Fitting a minibinder to a strand and helix of an actinomycete hydrolase

A leucine in the target's last helix lay at the heart of this site, where both a strand and a helix of the starting binder rested against it. The target was an alpha/beta fold hydrolase from Actinomycetes, and the binder was a 70-residue miniprotein. All structures and binding effects described here came from computation, not from measurement.

Target sequence: MLERMKSRELPEPTEDQIQRSRDALAGHFAAWPDAVRGPLIEYHLTAWRTAWNEDKNLYTEVAAELRNAPAPPDVPLIVLTALGHDPTQAHLWPEDLLREINAMKRTVHAELAASVPRGEQRVLDDVGHGWIHEERPDAVLGALTGILHAAN

Starting binder sequence: GLSRTYSFLLPLKDVKSTSFNLVIDDVELKVDVDKNKKGENEIRIKRASRSKSKKAEKIVEFIKYLLKNQ

The binder's second strand paired with the target's strand at Pro76, Ile78 and Leu80, and its helix lay across the target's Pro137, Val140 and that central leucine, Leu144. Each candidate carried one or more swaps in the binder and was compared with the working design, the best one found up to that point.

The first candidate swapped Val33 to Lys and Ile63 to Ala. The predicted effect was strongly negative, and it was dropped. Val33, in the binder's third strand, had rested on the target's Leu148, and the helix residue Ile63 on Leu144. No reliable bound structure emerged afterward. A charge beside one leucine and a gap beside the other were both plausible causes.

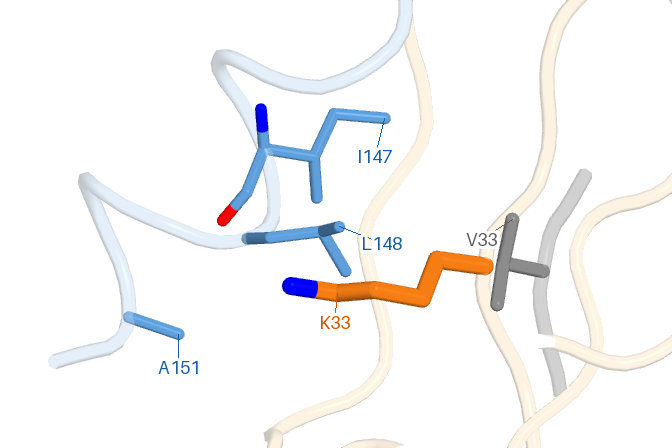
Val33 to Lys near the target's Ile147, Leu148 and Ala151, with the old side chain gray, the new one orange and target residues blue. Dashes in these pictures mark polar contacts in a single prediction; a bond that most other predictions lack is treated as absent in the text.

Swapping Phe20 to Tyr and Leu22 to Val in the pairing strand gave what was expected to be a weaker binder. Tyr20 kept the ring's contacts with the target's Pro76, Leu144 and Ile147 and added a hydrogen bond to the Leu144 backbone. The shorter Val22, however, met Ala143 instead of Ile78 and Leu144. The lost packing may have outweighed the new bond, and neither swap was kept.

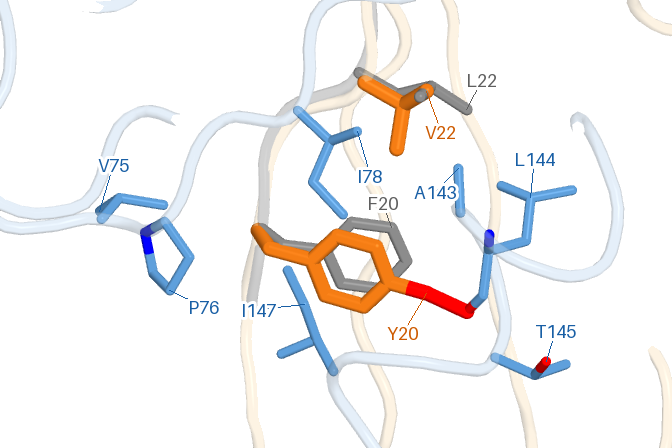
Phe20 to Tyr and Leu22 to Val, with the target's Pro76, Ile78, Ala143, Leu144 and Ile147.

Lys58 to Gln, in the binder's helix, was predicted to boost binding and entered the working design. The lysine had only grazed the target's Tyr43, whereas the glutamine settled against Leu40, a nonpolar neighbor that probably suited an uncharged side chain better. The binder's Phe62 also reached the target's Trp32, and a salt bridge from Lys55 to the target's Glu54 gave way to one from Lys52 to the target's Asp55.

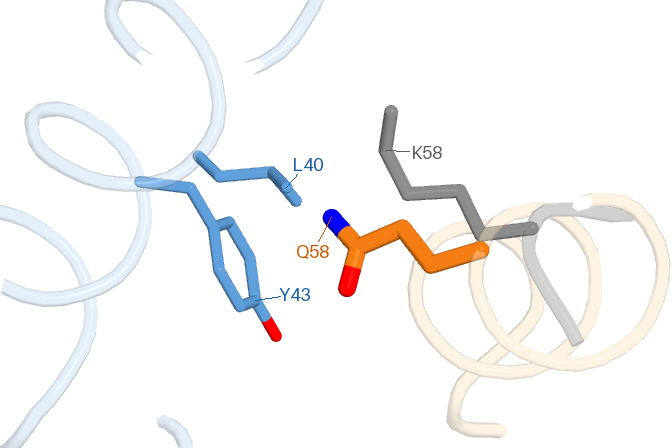
Lys58 to Gln beside the target's Leu40 and Tyr43.

With Asp25 to Tyr and Leu66 to Arg, the candidate was far less likely to bind, by the model, and was discarded. In the loop after the pairing strand, Tyr25 actually touched more than the aspartate had, adding the target's His129 and His133. In the helix, Arg66 left the target's Pro137 and Val140 for Leu141. Putting a charge on that nonpolar surface may have been costly, though the two swaps could not be separated.

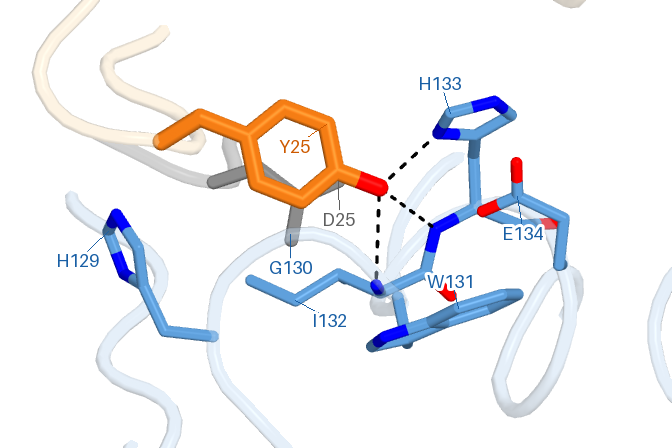
Asp25 to Tyr beside the target's His129, Gly130, Ile132 and His133.

The next candidate combined Thr18 to Ile, Asn21 to Thr and Arg50 to Tyr. The predicted effect was positive, and all three were carried forward. Ile18 still lay on the target's Ala151, Thr21 preserved the pairing with Pro76 and Ile78, and the loop residue Tyr50 brushed Glu65. Isoleucine and threonine favor strands, so they may have steadied this one. The binder's Asp25 also shifted, gaining hydrogen bonds to the target's Leu80 and Ala82 backbone and a salt bridge with Lys105.

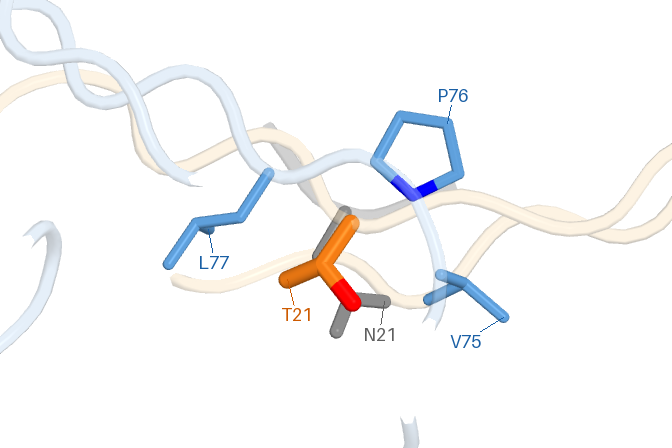
Asn21 to Thr beside the target's Val75, Pro76 and Leu77.

Tyr50 to Gly, Ile63 to Phe and Gln70 to Met together were predicted to diminish binding and were not retained. Gly50 had no lasting contact, while Phe63 stayed on the target's Val140 and Leu144, and the terminal Met70 on Leu141. The binder's Leu22 lost hold of Leu144, perhaps crowded by the new ring.

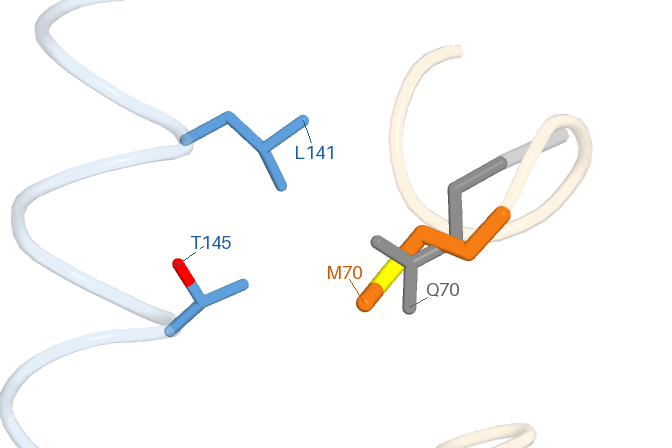
Gln70 to Met near the target's Leu141 and Thr145.

A candidate with Leu12 to Gln, Leu22 to Tyr and Leu67 to Val was expected to be a much weaker binder and was set aside. It yielded no trustworthy complex. Leu12, in a loop, and Leu67, in the helix, had only skimmed the target's Leu148 and Leu141, respectively. Leu22 had fitted against the target's Ile78 and Leu144, making a bulky tyrosine there the likeliest, though unproven, cause.

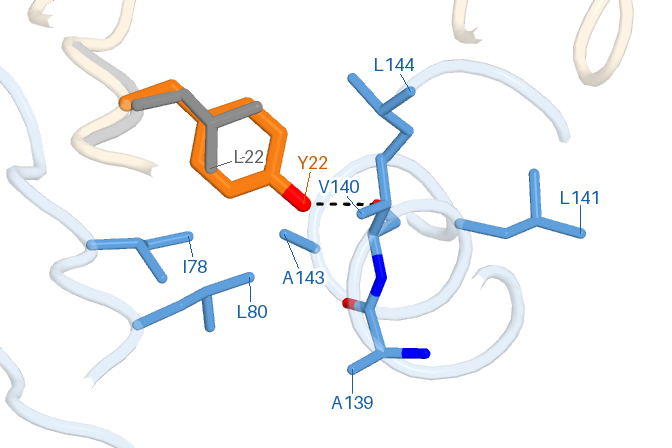
Leu22 to Tyr among the target's Ile78, Leu80, Val140, Ala143 and Leu144.

For Leu10 to Ile with Asp25 to Glu, the predicted effect was negative, so the working design stood. The loop residue Ile10 lost the leucine's contact with the target's Leu148. Glu25 kept most of the aspartate's partners, including the target's Lys105, but no longer bonded to the Gly130 backbone. Either loss could have mattered, since even conservative swaps alter shape and reach.

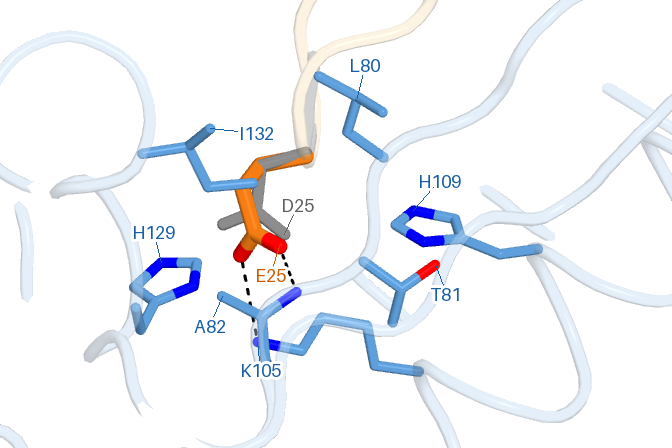
Asp25 to Glu with the target's Leu80, Ala82, Lys105, His109, His129 and Ile132.

Thr21 to Ile and Lys52 to His left predicted binding about the same and were not adopted. Ile21 maintained the strand pairing and added the target's Val75, while the loop residue His52 formed hydrogen bonds with Glu54 and Asp55. The binder's Asp26 also came close to the target's Asp55, and repulsion between them may have offset those gains.

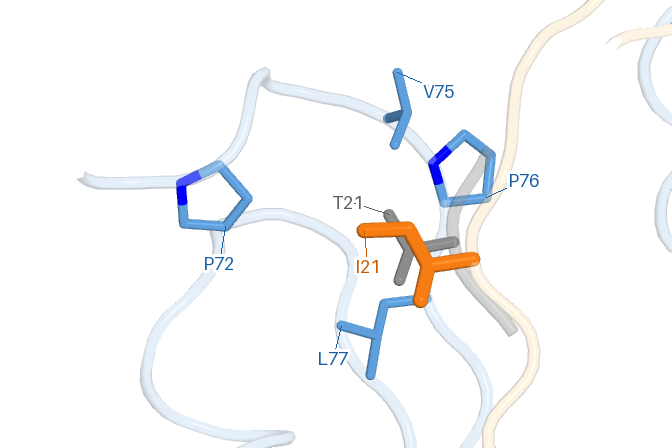
Thr21 to Ile beside the target's Pro72, Val75, Pro76 and Leu77.

Lys16 to Tyr, Thr21 to Ser and Tyr50 to Glu were predicted to diminish binding sharply and were all dropped. The loop residue Tyr16 retained a backbone bond to the target's Asn152 but left Ala151. Ser21 still paired, and Glu50 had no stable partner. Elsewhere, the binder's Val15 came off the target's Leu148, and Asp25 lost its bonds to Leu80 and Ala82, suggesting loosening at both ends of the strand.

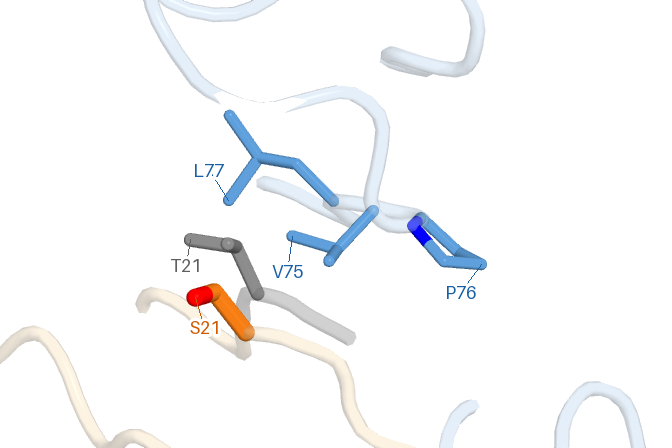
Thr21 to Ser beside the target's Val75, Pro76 and Leu77.

Swapping Lys16 to Leu and Tyr50 to Ser made the candidate less likely to bind, by the model, and it went no further. Leu16 reproduced the lysine's contacts with the target's Ala151 and Asn152. Ser50 gave up the faint touch on the target's Glu65, and the binder's Ile63 lost the target's Val140. These small differences offered no firm explanation.

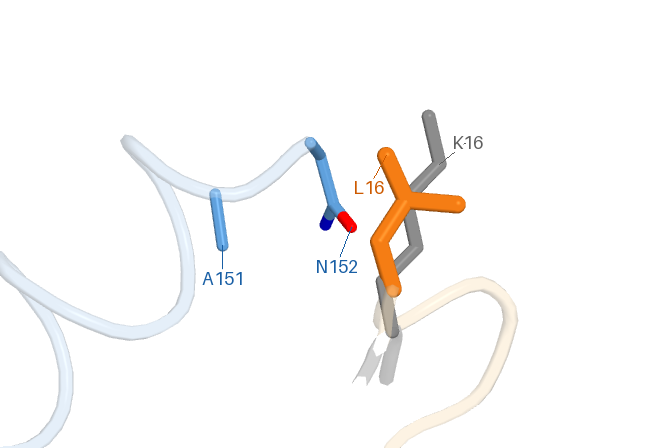
Lys16 to Leu next to the target's Ala151 and Asn152.

Val60 to Ile had an essentially neutral predicted effect and was not taken up. Neither side chain at this helix position made lasting contact with the target, so the extra carbon presumably had little to offer the interface.

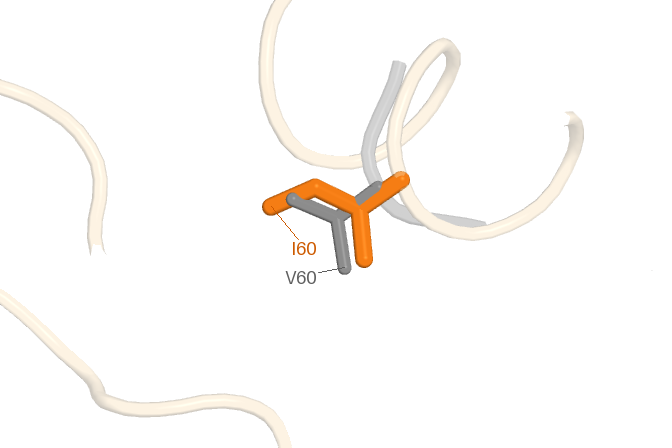
Val60 to Ile, with no target residue near enough to be drawn.

Tyr50 to Arg, which restored the starting residue, was expected to bind about equally well, and tyrosine stayed. The light contact with the target's Glu65 vanished, as did those of the binder's Val33 and Phe62 with the target's Leu148 and Trp32. This suggested that the earlier three-swap gain owed more to positions 18 or 21 than to 50.

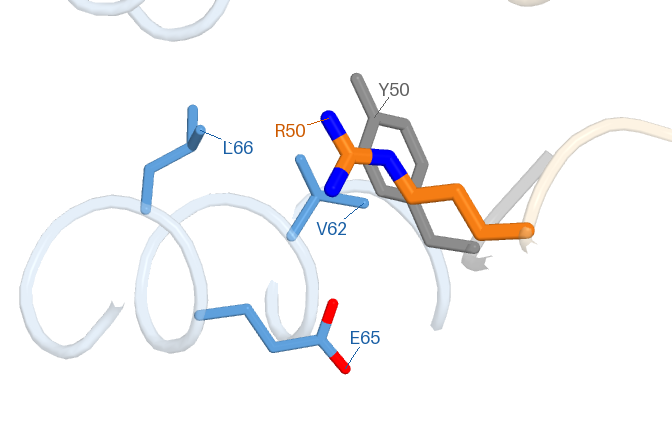
Tyr50 to Arg near the target's Val62, Glu65 and Leu66.

Ile59 to Pro was predicted to diminish binding and was rejected. Both residues rested on the target's His133, but proline lacks the backbone hydrogen that a helix uses for bonding and may have distorted this one. Although some contacts appeared elsewhere, the binder's Val15 and Val33 both lost the target's Leu148.

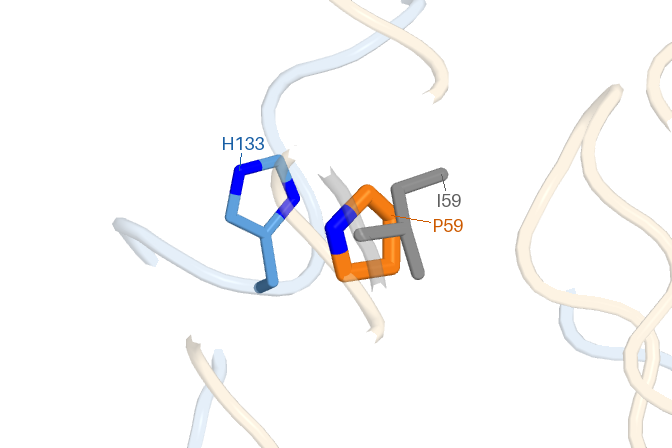
Ile59 to Pro against the target's His133.

With Lys52 to Asn and Phe62 to Val, the candidate was expected to be a stronger binder and became the working design. Lys52 had by then no steady partner, whereas Asn52 touched and hydrogen-bonded to the target's Glu54. In the helix, Val62 kept the target's Trp32 and His133 but gave up Glu134 and Pro137. The smaller side chain may have made room for the binder's Tyr65, which now lay on the target's Trp32 and Pro33. Neither swap was tested alone.

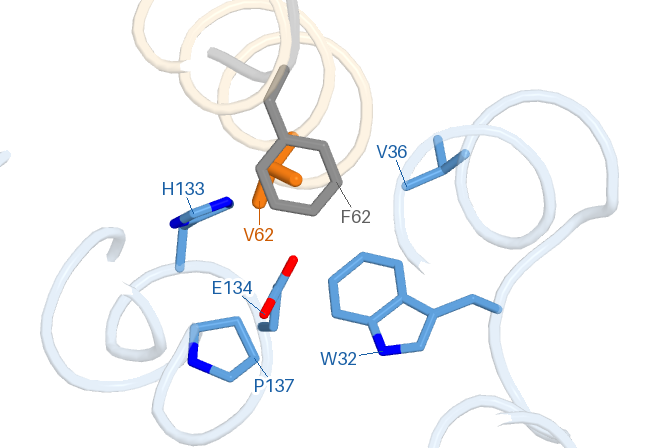
Phe62 to Val among the target's Trp32, His133, Glu134 and Pro137.

The predicted effect of Ser19 to Lys, Lys30 to Phe and Ile59 to Pro was negative, and none was kept. Among the strand positions, 19 still only grazed the target's Val75 and Pro76, and 30 remained out of steady contact. Pro59 stayed on the target's His133. The contacts explained little, but the proline's earlier result made it a suspect.

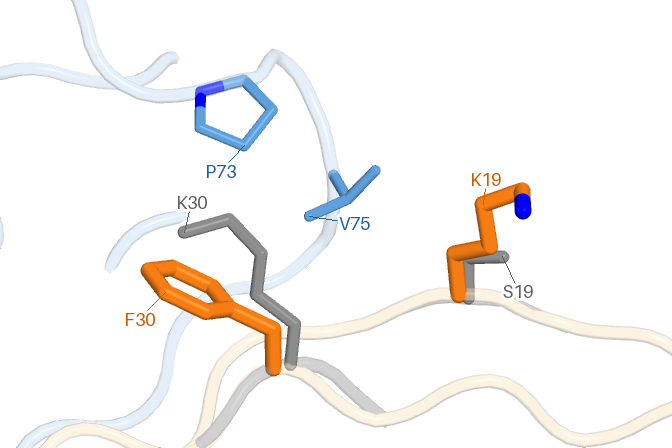
Ser19 to Lys and Lys30 to Phe, with the target's Pro73 and Val75.

Lys54 to Gln with Ile59 to Pro, both in the helix, gave a candidate less likely to bind, by the model, and it was dropped. Gln54 gained only a glancing contact with the target's Tyr43, Pro59 again met His133, and the binder's Asp25 stopped resting on the target's His129. A disturbed helix remained a reasonable explanation.

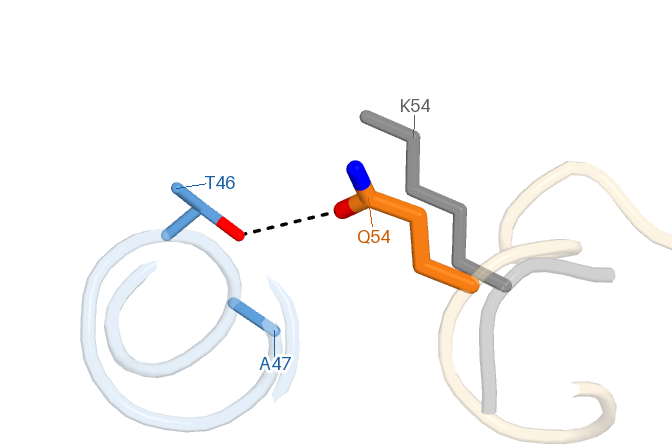
Lys54 to Gln near the target's Thr46 and Ala47.

The best design overall carried Thr18 to Ile, Asn21 to Thr, Arg50 to Tyr, Lys52 to Asn, Lys58 to Gln and Phe62 to Val. It was expected to be a far stronger binder than the start, and its interface was modelled with confidence.

Final binder sequence: GLSRTYSFLLPLKDVKSISFTLVIDDVELKVDVDKNKKGENEIRIKRASYSNSKKAEQIVEVIKYLLKNQ

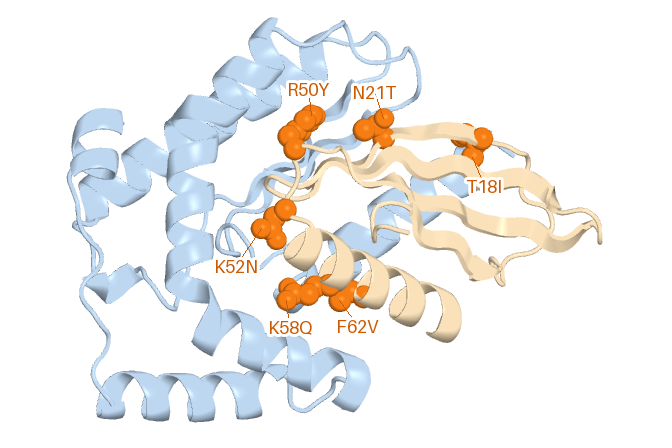
The final complex, with the target pale blue, the binder pale orange and side chains that differ from the start as orange spheres.

The predictions favored a binder strand that paired with the target's Pro76, Ile78 and Leu80 through its backbone at positions 21 and 23, with strand-forming side chains at 18 and 21. Around the target's Ile78, Val140, Leu144 and Ile147, they favored close nonpolar packing from the binder's Phe20, Leu22, Ile24, Ile63 and Leu66. At the strand's end, the short, acidic Asp25 suited the target's polar His109, His129 and Gly130 backbone.

Toward the edge of the site, they favored uncharged amides in the binder: Gln58 against the target's Leu40 and Tyr43, and Asn52 at its Glu54. The latter came with a compact Val62 that shared the target's Trp32 with the binder's Tyr65. The model disfavored proline at binder position 59. On the less certain evidence of combined swaps, it also disfavored resizing 22, 25 or 63, and placing charges at 33 or 66 against the target's nonpolar helix face.